The target is an RNase H type-1 domain-containing protein.

Target sequence: MQDSVNIYTDGSSSYNKGKVGSGAVLVSKEGNIIAEISKSVDKPGLIKYNNVAGEILACCYGIEEAIKLGYNQAIVYIDYIGLIHWYEGTWSARNILSKTYINMIREYQKVIDINFVKVKSHSNDKWNDYADNLAKKSINI

Starting nanobody, numbered sequentially along the chain: QLQLVESGGGLVQAGGSMRLSCAASRNVDFIYSGWHRQAPGKQRELVAKIAEGRINYADSVKGRFTISRDNTKNTVYLQMNSLKVEDTAVYYCAAFSSEEPRLYWGQGTQVTVSS

Co-folded model of the target and the binder:
């Protein structure tokens, strides 16, 4: 088993359905799919954060899966730059969502090494598109 | 509140064996369980970890230490064989629960290996 795993994350939302979706795919260095996550978020009040809440939870689900599978390092490819800024402390964490995100990442880092990488917006990144589709499927859009 | 309690530490001669136990105070689905140690003047280091699909050991303990889990007792074990003086440390168990995503630590148990 590889020491590290690549995690691609994305979120989705639907006001019509009142749902937020999270999608993540874990990929080996060789490009093989290790795990897929497609989960709707069942927390009332998250819809106001739109797809950002979905991506935060996708990060958490993906990292937890990497921990469960015994990896020593997770390289997390994200779409929303705020996740990096909050992690690095260059943006103030002012709401409960961003504060919760920072606290969860802090806890994960005690058991797995985490590196964040920003995926270019609207790029033709195969794995980012894959995660986007998983997030949409989780809420049927 | 969830607590982890280590037991089994003490004094042992070099070449001897010892088994550490780490019991959880309630039944929780841990996605990670591990043993760490901290020798005097050194940083805490991973010794062994067990996750659903993998067991990993630090190079310094491979072939001598075995981690295992008994889910019916909510307990994780560290069997330590062929002990060396350099294994002397406080041993801490750690576990991660997805129910409340956070790392839990035990209070630590002293292992002292005499020459």

Every structure and effect described here comes from computational prediction, and none has been measured.

## R54L+L103Y

The binder's Arg54, in CDR2, lies against target Met1, Leu69, Gly70 and Tyr71 and hydrogen-bonds to the backbones of Gln2 and Leu69. In CDR3, Leu103 rests on target Lys110 and Val111 while its backbone bonds to Glu107. With R54L+L103Y in place, the binder is predicted to bind far worse, so the starting design remains the parent.

The variant has no reliable placement on the target. Leucine cannot make arginine's side-chain hydrogen bonds, and tyrosine is bulkier than leucine, so either change could be responsible.

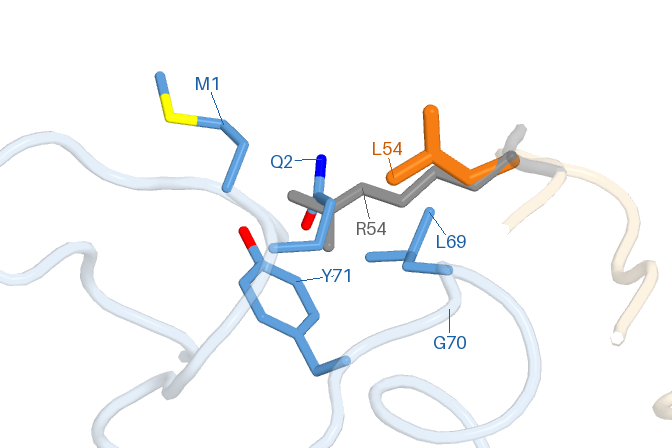
R54L, with the old side chain in gray, the new one in orange, and target Met1, Gln2, Leu69, Gly70 and Tyr71 in blue. Dashes in these pictures mark polar contacts in a single prediction; the discussion ignores those that don't recur across predictions.

## Y32W

Tyr32, in CDR1, sits on Ile67 and Val111, hydrophobic residues on the target's helices. Following Y32W, the complex shows greatly improved predicted binding, and this variant becomes the parent.

Trp32 keeps the same partners, and its broad indole probably covers them better. Elsewhere, binder Pro101 picks up target Tyr108, while binder Ala51 eases away from target Lys68.

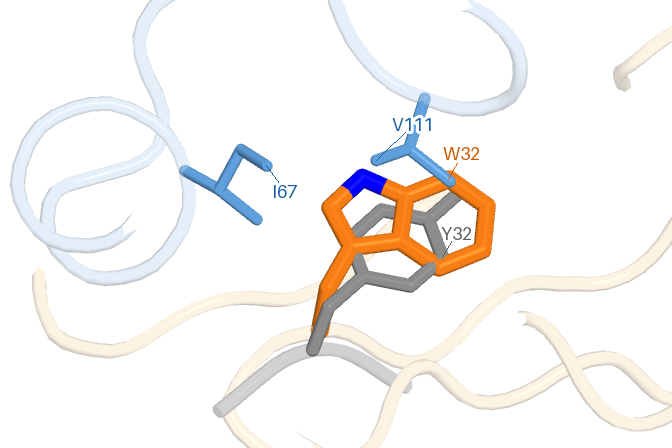
Y32W beside target Ile67 and Val111.

## A51D

Ala51, in CDR2, only grazes target Ile67, Lys68 and Gly70. The computation for A51D gives much weaker binding, and alanine stays.

No dependable pose emerges. A likely difficulty is that aspartate brings extra bulk and a charge close to the target's backbone, where it would shed water without finding a good partner.

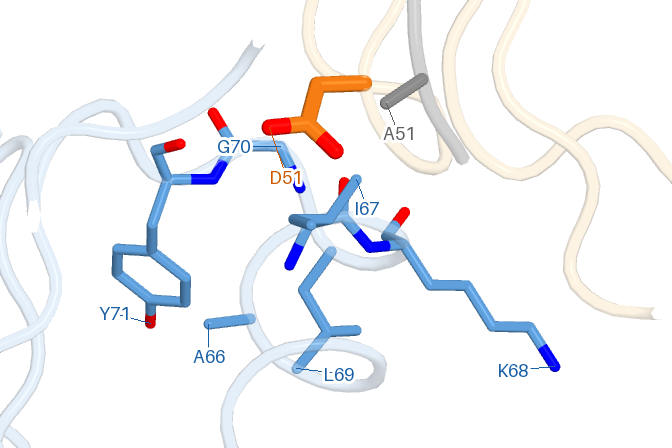
A51D laid onto the parent's pose, with target Ala66 through Tyr71.

## K49N+R54Y

In the parent's CDR2, Lys49 hydrogen-bonds to target Asn72, and Arg54 leans on Gly70 and Tyr71 of the same target loop. The predicted verdict on K49N+R54Y is sharply reduced binding, and neither change is kept.

The modelled complex is too uncertain to read. Asparagine may lack lysine's reach, and the pair strips positive charge from CDR2, but their effects cannot be separated.

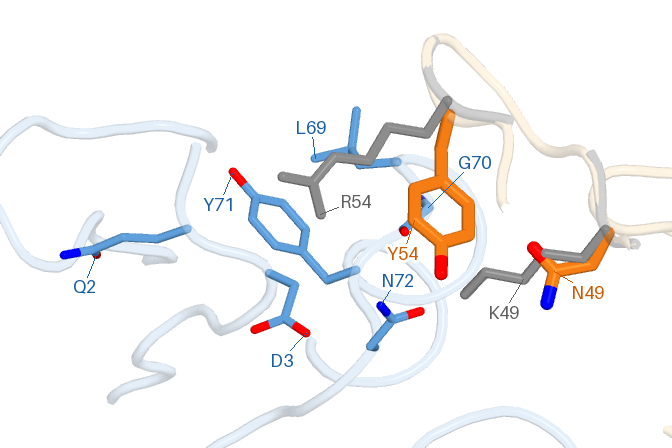
K49N+R54Y superposed on the parent's pose, near target Gln2, Asp3 and Leu69 through Asn72.

## I31A

Ile31, in CDR1, nestles against Glu64, Ile67 and Lys68 along one face of a target helix. The I31A variant is expected to bind far less tightly than the parent and is set aside.

It finds no convincing pose. A methyl group presumably cannot replace isoleucine's cover of target Ile67 and the aliphatic stems of its charged neighbours.

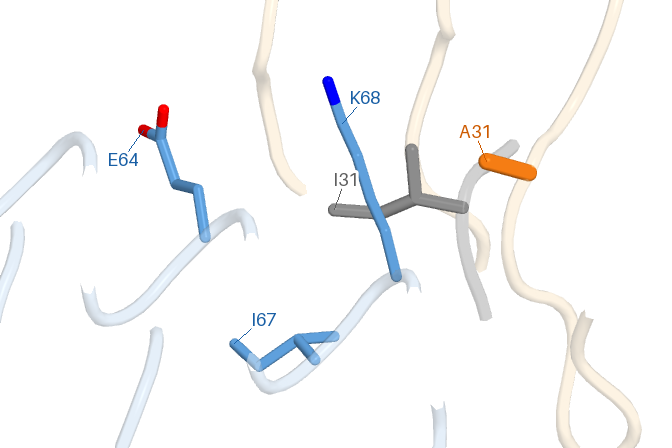
I31A with target Glu64, Ile67 and Lys68.

## F96E

Phe96, in CDR3, lies across Glu107, Tyr108 and Val111 on the other target helix. The computed effect of F96E, judged against the parent, is a large reduction in binding, so phenylalanine is retained.

There is no trustworthy structure to inspect. Chemically, the change removes an aromatic ring from a largely nonpolar patch and sets a negative charge near target Glu107, both of which probably hurt.

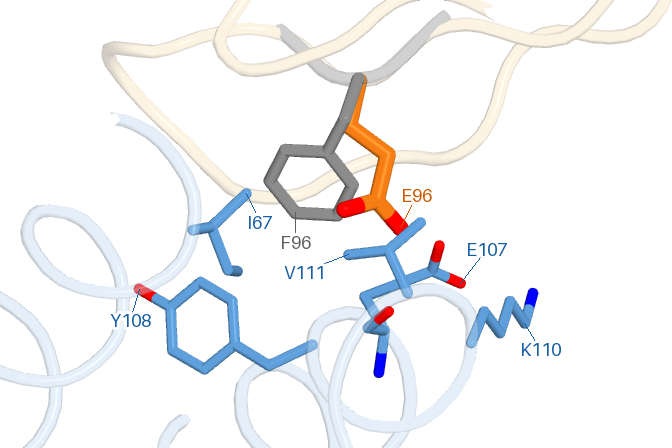
F96E laid onto the parent's pose, among target Ile67, Glu107, Tyr108, Lys110 and Val111.

## E52S

Glu52, in CDR2, lies against target Lys68, forming a salt bridge and a backbone-to-backbone hydrogen bond with it. With E52S in place, the binder is predicted to bind about as well as before, and the parent stands.

Ser52 preserves the backbone pairing and adds a hydrogen bond to the Lys68 main chain, while binder Arg102 settles against target Glu107. The salt bridge appears dispensable, unless these new contacts make up for it.

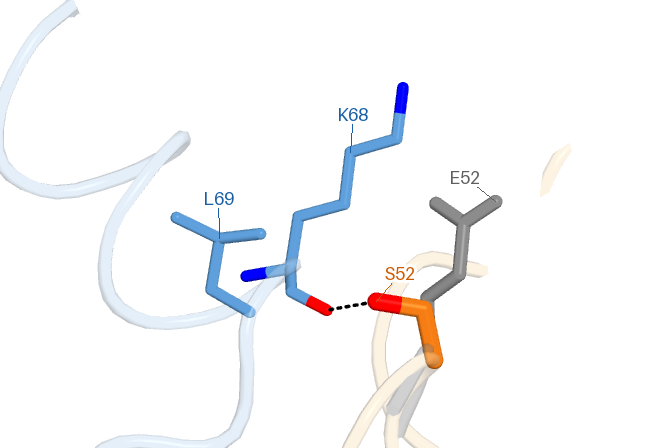
E52S next to target Lys68 and Leu69.

## W32N

The binder's Trp32 covers target Ile67 and Val111. Following W32N, the modelled complex shows impaired binding, and tryptophan stays.

Asn32 still touches Ile67 and bonds to its backbone, but no longer reaches Val111. Binder Lys49 gains a bond to the target's Val111 backbone and binder Phe96 meets Ile67, while binder Glu52 loses its salt bridge. These rearranged contacts seem a poor substitute for the indole's nonpolar surface.

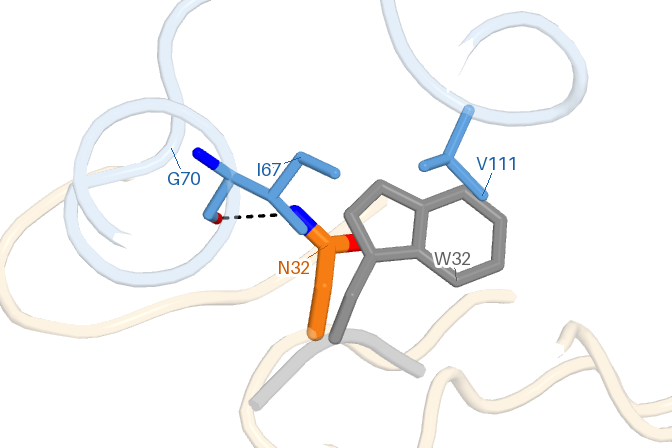
W32N with target Ile67, Gly70 and Val111.

## P101K+L103R

In CDR3, Pro101 touches target Tyr108, and Leu103 sits on target Lys110 and Val111 with its backbone bonded to Glu107. For P101K+L103R, computed binding is much weaker, and the parent is unchanged.

The binder cannot be placed with confidence. Although target Glu107 is close by, long cationic side chains may suit this nonpolar surface badly, and Arg103 could be repelled by target Lys110. Neither change can be blamed individually.

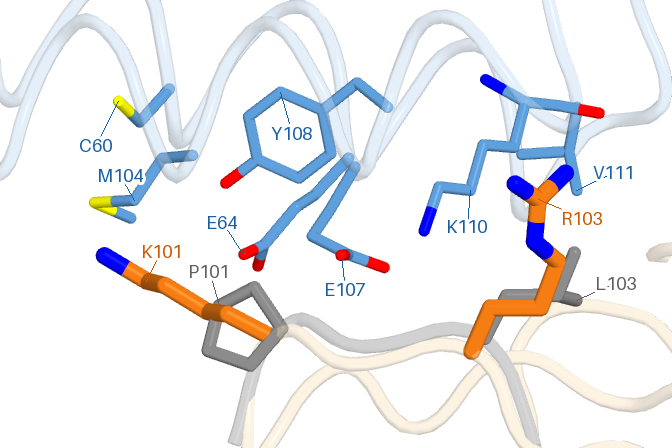
P101K+L103R overlaid on the parent's pose, with target Met104, Glu107, Tyr108, Lys110 and Val111.

## E52A

The binder's Glu52 engages target Lys68 through both its charged side chain and its backbone. The verdict on E52A is essentially unchanged predicted binding, and the parent keeps glutamate.

Ala52 retains only the backbone hydrogen bond. Taken with the serine variant, this suggests that the main chain matters here and the salt bridge adds little.

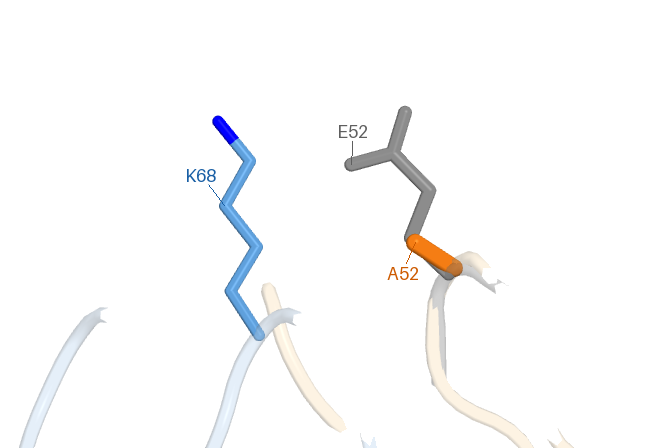
E52A beside target Lys68.

## P101V

The binder's Pro101 rests against target Tyr108. The P101V variant is predicted to bind more tightly than the parent and takes its place, carrying Y32W with it.

Val101 contacts target Met104 as well as Tyr108. Its branched, nonpolar side chain probably fits this stretch of helix better, and release from proline's backbone constraint may also help.

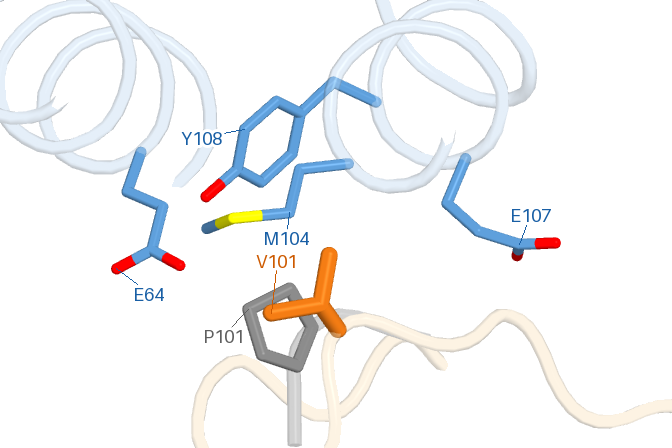
P101V among target Glu64, Met104, Glu107 and Tyr108.

## R102K

Arg102, in CDR3, makes only glancing contact with target Glu107. Judged against the parent, the modelled effect of R102K on binding is about neutral, and the change is not adopted.

Lys102 is just as peripheral, as one might expect of a swap that preserves charge at the edge of the interface.

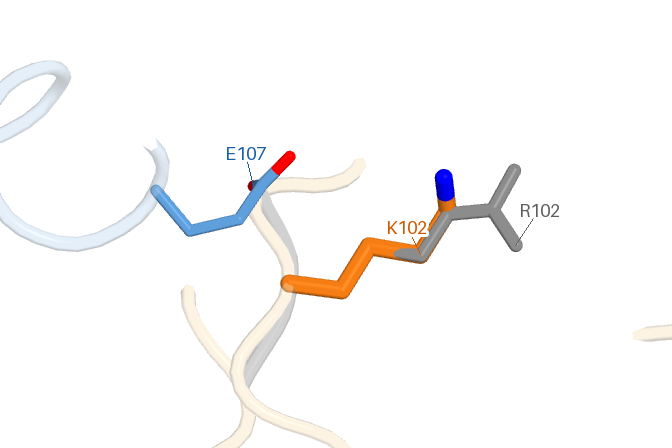
R102K near target Glu107.

## E52G

In the current parent, Glu52 lies against target Lys68 and pairs with its backbone. With E52G in place, the binder is expected to bind far worse, so glutamate remains.

Gly52 loses the backbone bond and merely brushes target Ile67 and Lys68, and the pose shifts. Binder Ile31 leaves target Lys68, binder Trp32 trades Ile67 for Lys110, and binder Lys49 moves from Asn72 to Val111 and the Lys110 backbone. Since serine and alanine are tolerated, glycine's flexibility is the likely cause: the loop may no longer hold its pairing geometry.

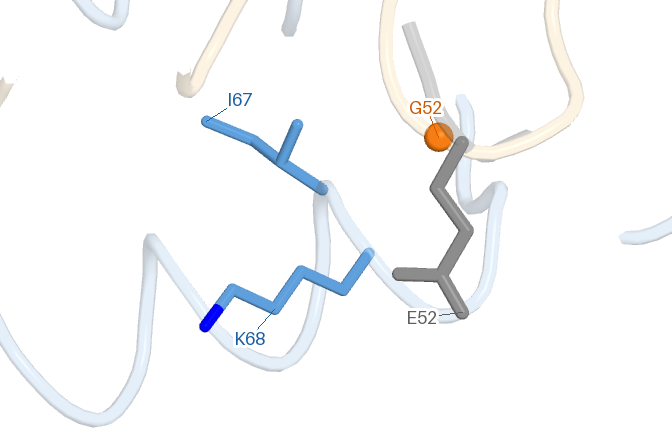
E52G with the parent laid onto the variant's pose, beside target Ile67 and Lys68.

## G53F+N56D

In CDR2, Gly53 scarcely reaches target Lys68 and Leu69, and Asn56 is similarly loose against target Gly70 and Asn72. Following G53F+N56D, the complex shows improved computed binding, and both changes pass into the parent.

Phe53 lies on target Leu69 and forms a backbone-to-backbone hydrogen bond with it, while Asp56 bonds to target Asn72. Either could account for the gain, since both turn marginal contacts into definite ones.

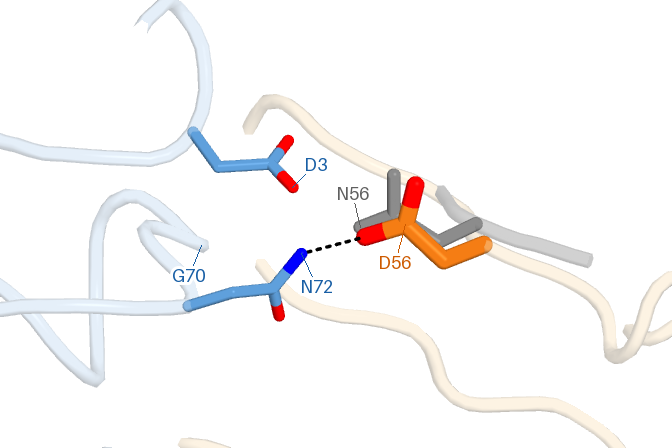
N56D with target Asp3, Gly70 and Asn72.

## L103Y

The binder's Leu103 still sits on target Lys110 and Val111, its backbone bonded to Glu107. The calculation for L103Y predicts much weaker binding, and leucine is kept.

Tyr103 has the same contacts. Elsewhere, binder Ser98 gains target Glu64 and binder Asp56 loses its bond to target Asn72, but these differences do not clearly explain so large a drop. The result does suggest that L103Y could have contributed to the loss with R54L+L103Y.

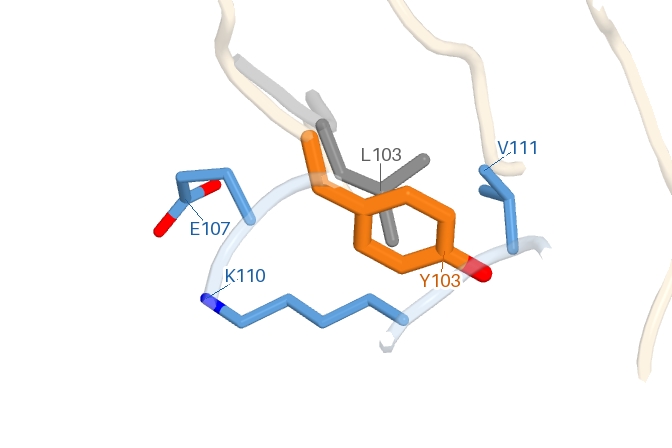
L103Y against target Glu107, Lys110 and Val111.

## D56I

The binder's Asp56 hydrogen-bonds to target Asn72. The predicted verdict on D56I is greatly reduced binding, and aspartate stays.

Ile56 only skims target Gly70 and Asn72, and binder Lys49 loses a hydrogen bond to the Gly70 backbone. A branched hydrophobe probably disrupts a polar network that accommodates either asparagine or aspartate. Because this is not a reversion to asparagine, it does not show how much N56D contributed earlier.

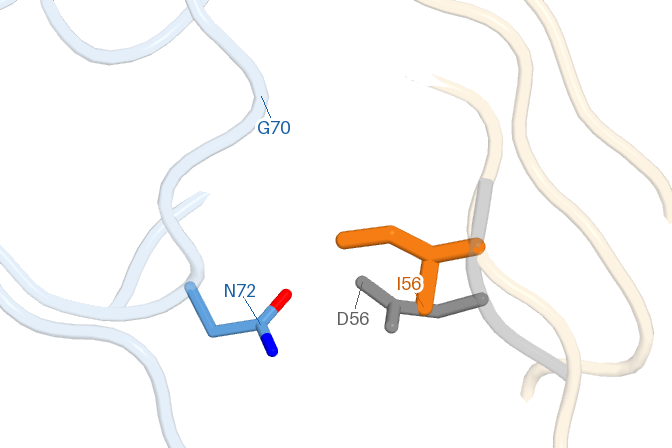
D56I beside target Gly70 and Asn72.

## What the target wants

The best design carries Y32W+G53F+N56D+P101V. It is predicted to bind far better than the starting nanobody, and its interface is modelled with confidence.

Its sequence: QLQLVESGGGLVQAGGSMRLSCAASRNVDFIWSGWHRQAPGKQRELVAKIAEFRIDYADSVKGRFTISRDNTKNTVYLQMNSLKVEDTAVYYCAAFSSEEVRLYWGQGTQVTVSS

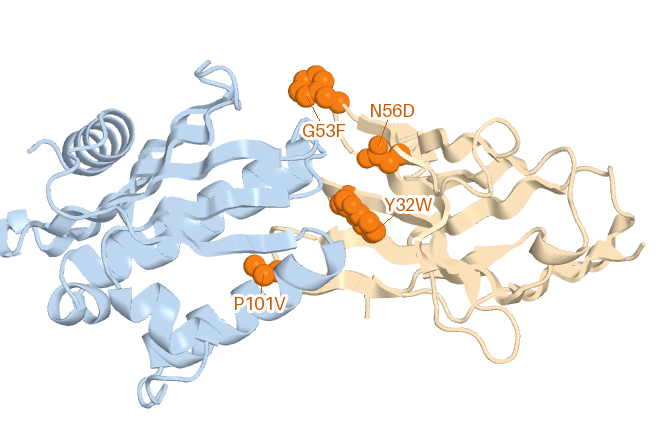
The whole final complex, with the target in pale blue, the binder in pale orange and the side chains that differ from the start as orange spheres.

The predictions favor nonpolar cover over the target's helices, particularly Ile67, Met104, Tyr108 and Val111. The binder supplies it with Ile31 and Trp32 in CDR1 and Phe96, Val101 and Leu103 in CDR3. Shape appears to matter as well: tryptophan is preferred to tyrosine or asparagine at 32, valine to proline at 101, and leucine to tyrosine at 103.

Where the target's helix runs into its loop, from Lys68 to Asn72, the predictions favor hydrogen bonding from CDR2. Binder positions 52 and 53 pair with the target's backbone, with glutamate, serine or alanine all serving at 52, and Phe53 also covering target Leu69. Binder Lys49 and Asp56 bond to target Asn72, and binder Arg54 ends up in a salt bridge with target Asp3. Lys49 and Arg54 look worth keeping, though neither is changed on its own. Binder position 102 accepts arginine or lysine.

On the binder, the predictions argue against trimming 31 to alanine, placing an acidic residue at 51 or 96, and putting glycine at 52 or isoleucine at 56. They also disfavor positive charges introduced together at 101 and 103.